# Side-chain substitutions in a minibinder against ribonuclease P protein

The target is the ribonuclease P protein component from Desulfobacterales.

Target sequence: MRRTFTKTDRLRKSQEFKALSKKGKRHFSKLFIIICQKNNASRSRLGITVSKKVGKAVTRNRIKRIIRNFFRLNRHFLKESLDINVIARKASGEAEATAMCNQLEEWIKKVSDTRQE

Starting minibinder sequence: EEGYNPIQGQFETKEAFIAAAKESYKFLKENPDANPAFAYSYVEEEPGEPPRNYYVFLERDENGNVKVDGELYTFDEAEDFEIDLQ

Predicted starting complex, target first:
């Protein structure tokens, strides 16, 4: 295991999390709200929000695991470093992993596109 | 091929957030042939406390009825750890 969350990361992440919540670009899907913003760090940072309304702890942890694994496998498609908060909507509690991954893929395709127009 | 693409708004006050939701609800009720979805947000901040994110979704269900689905997300329910992607 190479790196863990530190106290310095928490303090700075808290400030950047507040900025992300206020100024970040929102992407809405049926299972998620994804808020993202370019950061000044050397890497993308992921927050995951799954409230108790979504389900029991087992269900919430399953959703978090799917999102973390998706991001770990797909972050190389991001052309710039982003702060990202993935908020699970209530419907994600009954969703299949494939449906969740498909919606996260739709987001990553949009954010990874570069356009001259 | 089109994904879910609601009409969006982010508001600085709770009153504006609620007013936008009510206006969108009225629009959907008065225009039964229109089928937009609306997704609104409001972020409540207090000094020294995590932000509270409010969301409301207004859209038709499969029977054409207007559905209003409101959600509150707080910082203390978030996983805010940085993931080591080594």
């Amino acid at each position: 295991m190479r790196r863990t969350f530190t106290k310095t990361d928490r303090l700075r992440k808290s400030q950047e999390f507040k900025a992300l919540s206020k100024k970040g670009k929102r992407h809405f899907s049926k299972l998620f709200i994804i808020i993202c913003q370019k950061n000044n760090a050397s890497r993308s940072r992921l927050g995951i929000t799954v409230s108790k309304k979504v389900g029991k702890a087992v269900t919430r942890n399953r959703i978090k695991r799917i999102i973390r694994n998706f991001f770990r496998l797909n972050r190389h498609f991001l052309k710039e470093s982003l702060d990202i908060n993935v908020i699970a909507r209530k419907a994600s509690g009954e969703a299949e992993a494939t449906a969740m991954c498909n919606q996260l893929e739709e987001w990553i395709k949009k954010v990874s596109d570069t356009r001259q127009e | 091929e089109e994904g879910y693409n609601p009409i969006q708004g982010q508001f600085e006050t709770k009153e504006a957030f609620i007013a936008a939701a009510k206006e969108s609800y009225k629009f959907l009720k008065e225009n039964p042939d229109a089928n937009p979805a609306f997704a609104y947000s409001y972020v409540e901040e207090e000094p020294g406390e995590p932000p509270r994110n409010y969301y409301v979704f207004l859209e038709r269900d499969e029977n054409g009825n207007v559905k209003v689905d409101g959600e509150l997300y707080t910082f203390d329910e978030a996983e805010d750890f940085e993931i080591d992607l080594q």

All structures and all gains or losses in binding described here are computed predictions, none of them checked by experiment.

## 1. Aspartate in place of Glu59

Aspartate in place of Glu59, in the binder's third strand, gives a better predicted binder. The glutamate only grazes target Arg89, whereas the aspartate forms a salt bridge with target Lys30. The charge is unchanged, so the shorter side chain probably helps by holding its carboxylate in a better position. This variant becomes the parent sequence.

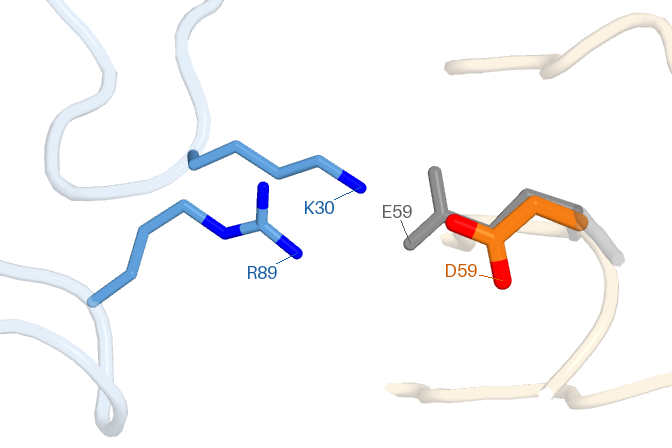
Aspartate (orange) in place of binder Glu59 (gray), with target Lys30 and Arg89 in blue. Throughout, dashed lines are the polar contacts of just the one model drawn; the description keeps to bonds found in a majority of the models.

## 2. Glutamine in place of Ala39

With glutamine in place of Ala39, in the second strand, predicted affinity decreases sharply. Both residues lie against target Phe28, and binder Tyr55 gains packing with target Arg26. However, binder Tyr4 loses its hold on target Phe28, Ser29 and Lys30, which suggests that the larger side chain crowds this patch. Ala39 stays.

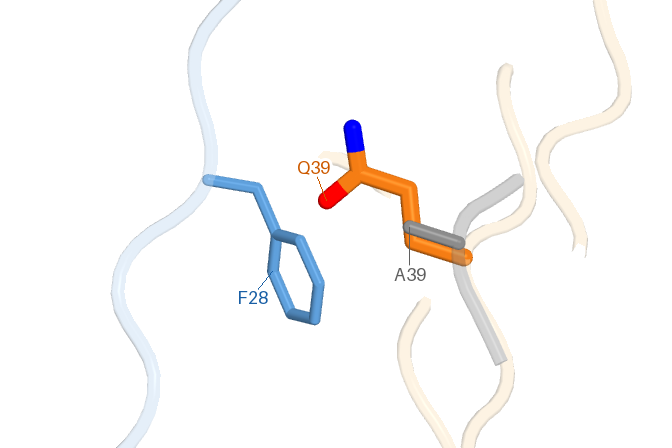
Glutamine in place of binder Ala39, with target Phe28.

## 3. Glutamine in place of Glu1

Glutamine in place of Glu1, at the binder's amino terminus, comes out far behind in the prediction. The glutamate has no lasting contact with the target, and the glutamine merely brushes target Lys30. The binder shifts, and its Asp59 loses the salt bridge to that lysine. Removing negative charge near a basic surface may contribute, although the terminal residue's own contacts explain little. Glu1 is retained.

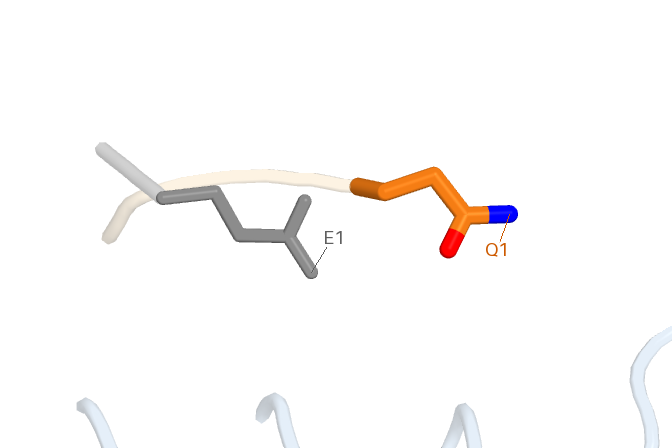
Glutamine in place of binder Glu1, with the parent overlaid on the new pose and no target residue near enough to draw.

## 4. Leucine in place of Ala78

Computed binding goes down steeply with leucine in place of Ala78, in the fifth strand. Alanine rests against target Ser51, while leucine reaches target Phe17, Gly47, Ile48 and Thr49. The binder moves, gaining contacts that include a backbone hydrogen bond between its Glu79 and target Ile48.

In exchange, binder Tyr55 loses its hydrogen bond to target Arg26, binder Phe75 its backbone hydrogen bond to target Thr49, and binder Asp59 its salt bridge. The added packing apparently cannot make up for these polar interactions, and the parent sequence stands.

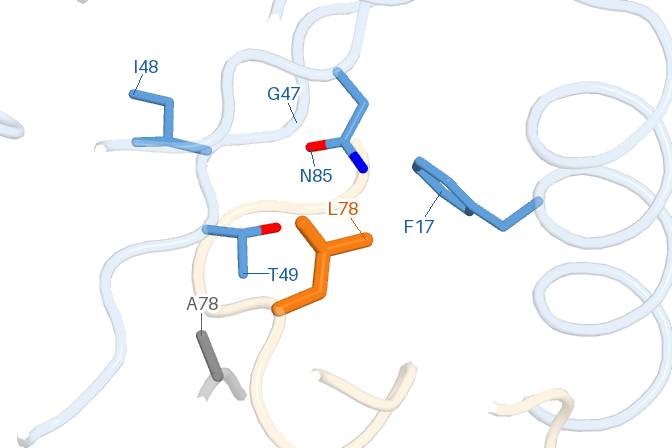
Leucine in place of binder Ala78, with the parent overlaid on the new pose beside target Phe17, Gly47, Ile48, Thr49 and Asn85.

## 5. Lysine in place of Gln8

Lysine in place of Gln8, in the first strand, makes a much poorer predicted binder. The glutamine lies against target Phe28, but the variant cannot be placed reliably on the target, so its contacts are unknown. Repulsion between the new positive charge and nearby target Arg26 is one plausible cause. Gln8 is kept.

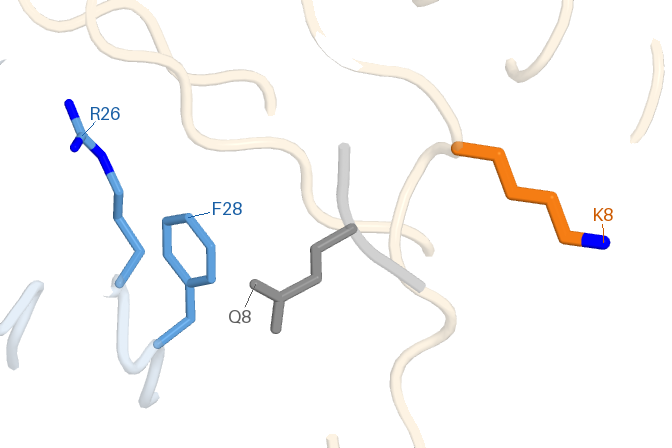
Lysine in place of binder Gln8, overlaid on the parent's pose, with target Arg26 and Phe28.

## 6. Phenylalanine in place of Pro6

Predicted affinity is far lower with phenylalanine in place of Pro6, in the binder's opening loop. Either ring contacts target Phe28, but with phenylalanine the binder sits differently. Its Pro51 leaves target Phe17, and its Asp59 no longer pairs with target Lys30. The compact, rigid proline may set a loop shape that a bulky aromatic cannot, and it remains in the parent sequence.

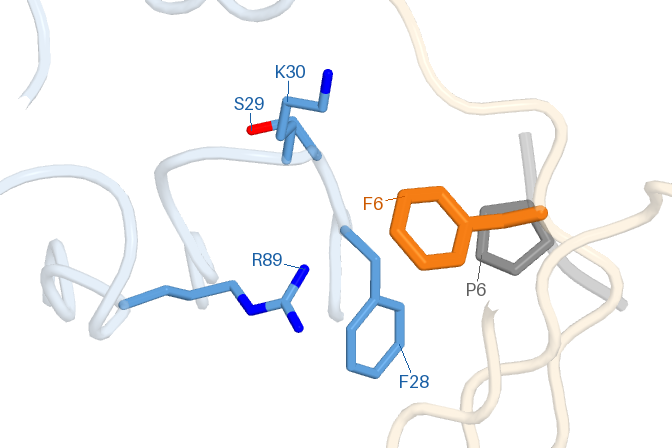
Phenylalanine in place of binder Pro6, with target Phe28, Ser29, Lys30 and Arg89.

## 7. Glutamate in place of Gln10

The variant with glutamate in place of Gln10, in the first strand, falls far behind in the prediction. The glutamine hydrogen-bonds to target Arg26, and an acid might be expected to pair well with that arginine. Yet the variant yields no trustworthy bound arrangement, so contacts cannot explain the loss. The substitution is dropped.

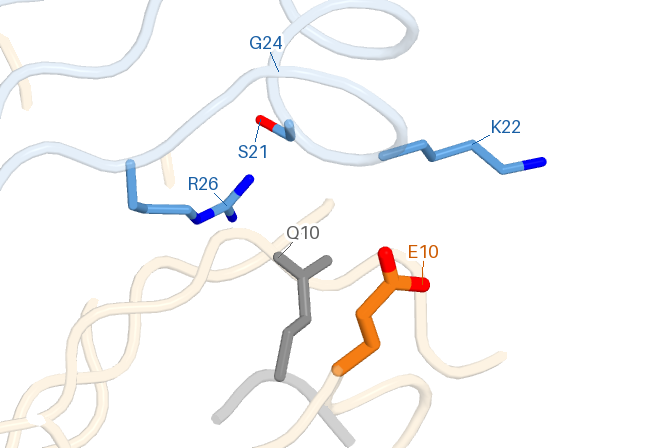
Glutamate in place of binder Gln10, overlaid on the parent's pose, with target Ser21, Lys22, Gly24 and Arg26.

## 8. Glycine in place of Phe75

With glycine in place of Phe75, in the loop after the fourth strand, predicted affinity increases greatly. The phenylalanine sits against target Leu11 and Phe17 and makes a backbone hydrogen bond to target Thr49, which the glycine hardly reaches. Packing is also lost between binder Glu45 and target Lys22, and between binder Pro51 and target Phe17.

These losses do not account for the gain. Perhaps the ring fits only with strain, or glycine lets the loop relax. This variant, carrying Asp59 and Gly75, becomes the parent sequence.

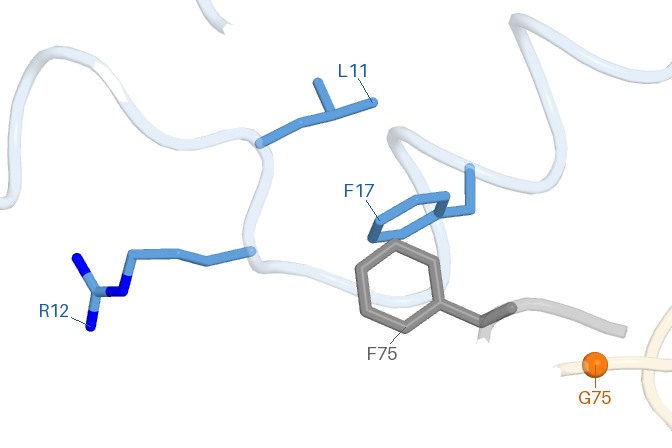
Glycine in place of binder Phe75, with target Leu11, Arg12 and Phe17.

## 9. Isoleucine in place of Tyr55

Isoleucine in place of Tyr55, in the third strand, sends computed binding far down. Both side chains contact target Phe28 and Ile33, but only tyrosine hydrogen-bonds to target Arg26. Binder Asn53 also loses its hydrogen bond to target Ser21, while binder Gln10 gains packing against target Arg26. Hydrophobic contact alone seems insufficient here, with the ring's reach and its hydroxyl both likely to matter. Tyr55 stays.

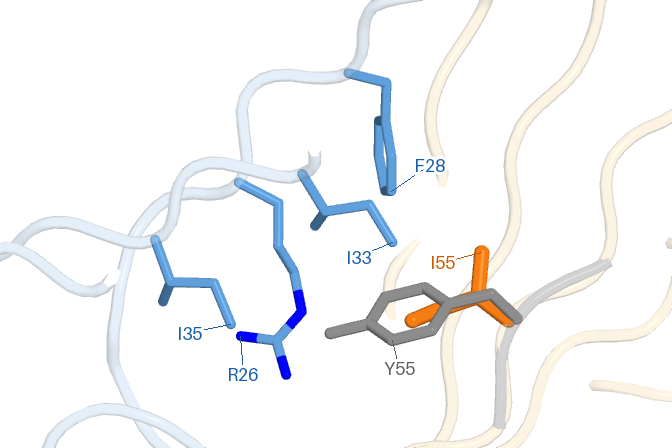
Isoleucine in place of binder Tyr55, with target Arg26, Phe28, Ile33 and Ile35.

## 10. Glycine in place of Ile7

Glycine in place of Ile7, in the first strand, produces a far poorer predicted binder. Neither residue keeps in contact with the target, yet target Lys30 loses both its packing with binder Tyr4 and its salt bridge with binder Asp59. Glycine is a poor strand former and may loosen the segment that presents the binder's Tyr4, Pro6 and Gln8. Ile7 is retained.

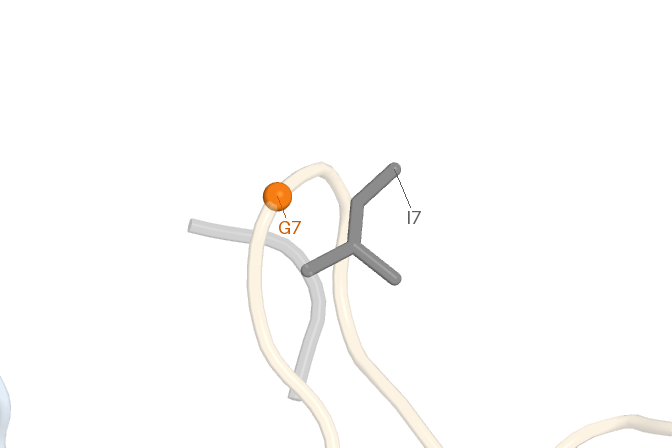
Glycine in place of binder Ile7, with no target residue close enough to show.

## 11. Aspartate in place of Glu45

Predicted affinity is about the same with aspartate in place of Glu45, in the loop after the second strand. The glutamate forms a salt bridge with target Lys22. The aspartate keeps that bridge, lies against the same lysine and also pairs with target Lys18. The extra ion pair may add little because water competes for such charges. The parent sequence is unchanged.

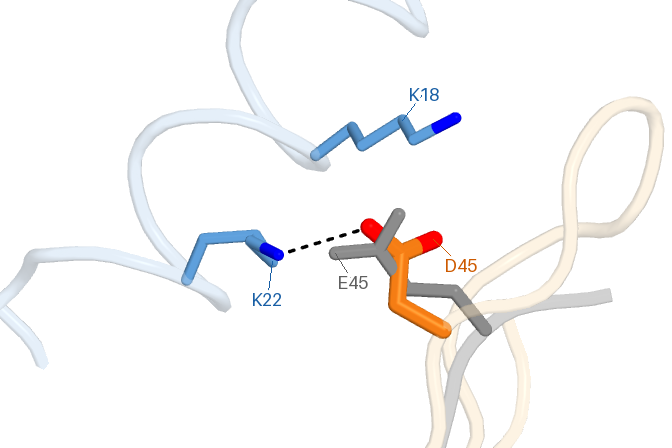
Aspartate in place of binder Glu45, with target Lys18 and Lys22.

## 12. Valine in place of Tyr4

Valine in place of Tyr4, in the opening loop, lowers predicted affinity. The tyrosine spreads across target Phe28, Ser29 and Lys30, whereas valine makes no persistent contact, and the salt bridge from binder Asp59 disappears too. A short, branched side chain probably cannot span this surface, so Tyr4 is kept.

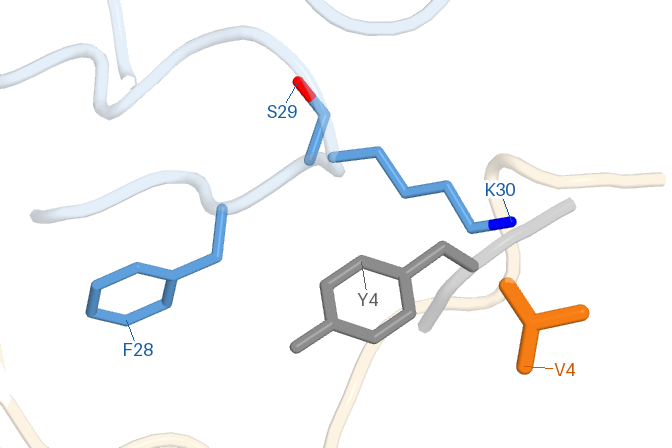
Valine in place of binder Tyr4, with target Phe28, Ser29 and Lys30.

## 13. Tyrosine in place of Glu45

Tyrosine in place of Glu45 comes out roughly level in the prediction. This binder loop position trades its salt bridge with target Lys22 for packing against the same residue. Lysine offers a hydrocarbon stem as well as a charged tip, so the two contacts may be comparable, or the position may simply contribute little. Glu45 remains.

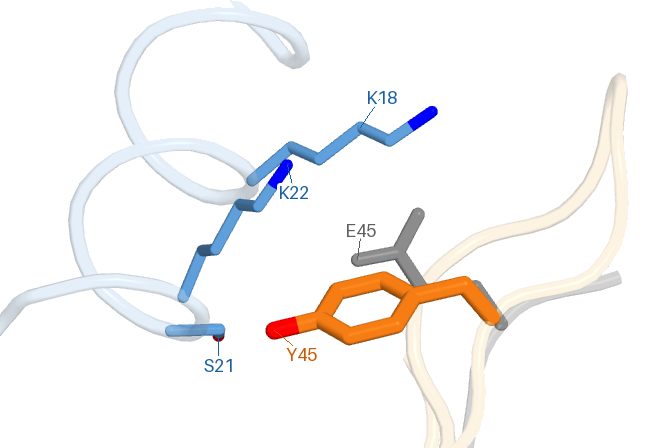
Tyrosine in place of binder Glu45, with target Lys18, Ser21 and Lys22.

## 14. Glycine in place of Pro51

Computed binding hardly changes with glycine in place of Pro51, in the loop before the third strand. Proline rests on target Lys18, which glycine only skims, but binder Glu46 and Glu49 gain backbone hydrogen bonds to that lysine. A more flexible loop may thus compensate for the missing ring. The salt bridge from binder Asp59 is also lost, so its absence does not always bring a predicted penalty. Pro51 stays.

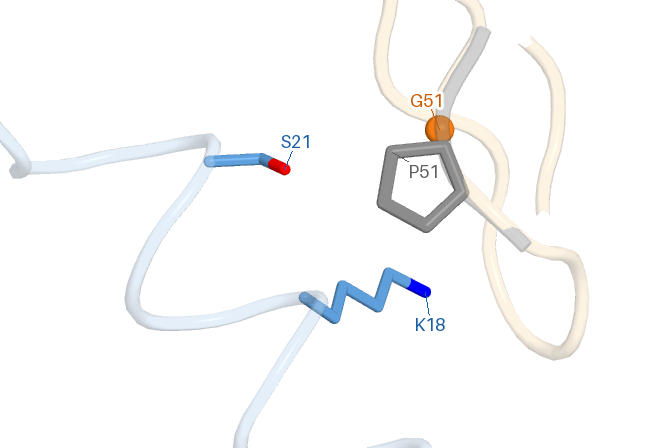
Glycine in place of binder Pro51, with target Lys18 and Ser21.

## 15. Leucine in place of Val43

Leucine in place of Val43, in the second strand, leaves predicted affinity essentially unchanged. Valine makes glancing contact with target Ser21 and Arg26, while leucine settles against Ser21 and Lys22 in a target helix. There is room for the larger group, but covering these polar residues probably offers little hydrophobic benefit. The substitution is not carried forward.

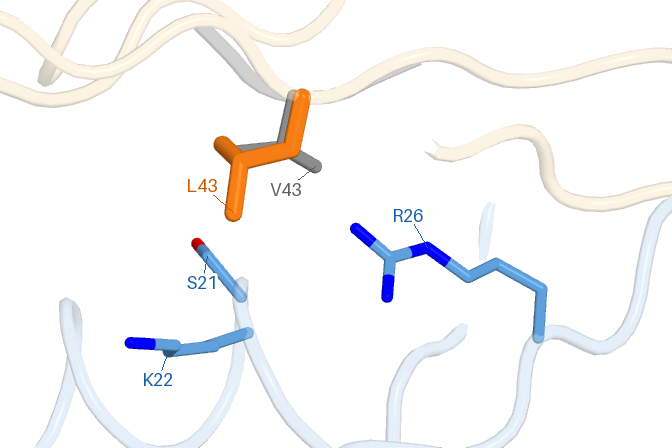
Leucine in place of binder Val43, with target Ser21, Lys22 and Arg26.

## 16. Alanine in place of Gln10

With alanine in place of Gln10, the variant is about as good a predicted binder as the parent sequence. In this parent, the first-strand glutamine only lightly touches target Lys22, Gly24 and Arg26, and alanine has no stable contact. The amide appears dispensable, so the earlier glutamate result may reflect the added charge, although that comparison uses a different parent. Gln10 is retained.

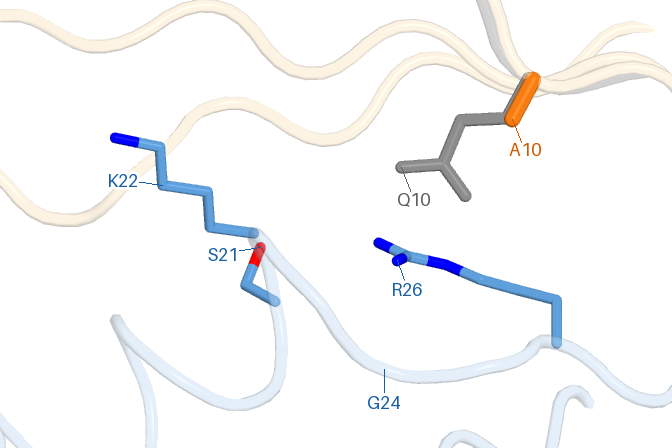
Alanine in place of binder Gln10, with target Ser21, Lys22, Gly24 and Arg26.

## 17. Methionine in place of Gln8

Methionine in place of Gln8 makes no appreciable difference to computed binding. Both side chains extend from the first strand to lie against target Phe28. Taken with the lysine variant, this suggests that a long, neutral side chain suits the position, whether polar or not. The parent sequence stands.

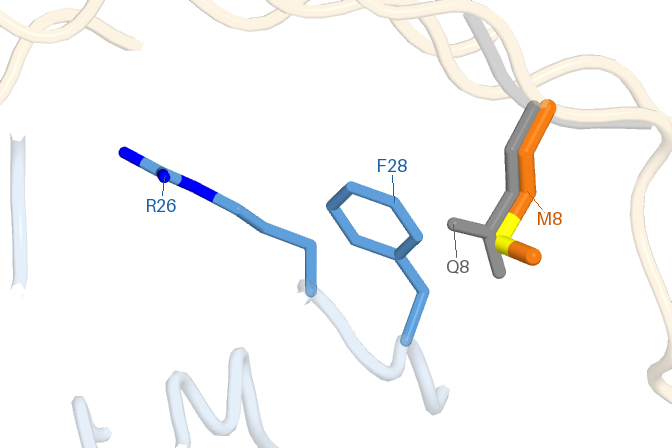
Methionine in place of binder Gln8, with target Arg26 and Phe28.

## The best design and what the target favors

The best design has aspartate in place of Glu59 and glycine in place of Phe75. Its predicted affinity is far higher than that of the starting design, and its interface is modelled with confidence.

Final minibinder sequence: EEGYNPIQGQFETKEAFIAAAKESYKFLKENPDANPAFAYSYVEEEPGEPPRNYYVFLDRDENGNVKVDGELYTGDEAEDFEIDLQ

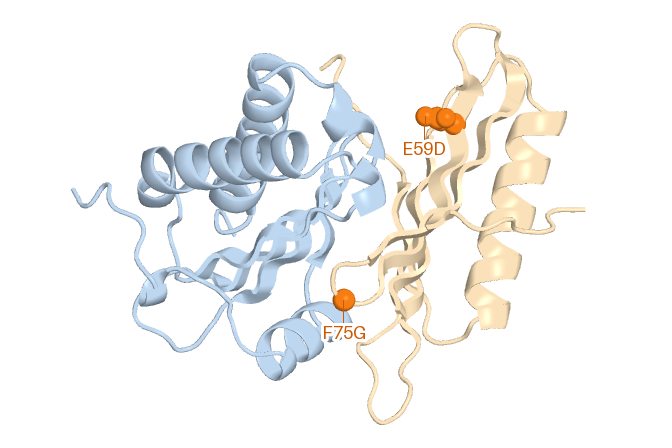
The final complex, with the target pale blue, the binder pale orange and the substituted positions 59 and 75 as orange spheres.

The predictions favor a binder that surrounds target Phe28, here with Tyr4, Pro6, Gln8, Ala39, Tyr55 and Phe57. They prefer an aromatic ring at binder position 4, compact residues at 6 and 39, a neutral side chain at 8, and a tyrosine at 55 that also hydrogen-bonds to target Arg26. Binder Phe57 and Tyr73 cover target Ile33, and binder Glu71 pairs with target Arg89, although no variant tests these positions.

Around this core, the predictions favor a short acid at binder position 59, facing target Lys30, and glycine over phenylalanine at 75. Binder positions 43, 45 and 51 tolerate the substitutions tried, and position 10 accepts alanine.

The changes to avoid in the binder, according to the predictions, are added bulk at 6, 39 or 78, lysine at 8, glutamate at 10, and smaller aliphatic residues in place of Tyr4 or Tyr55. Glu1 and Ile7 are also best kept, even though neither holds a steady contact with the target.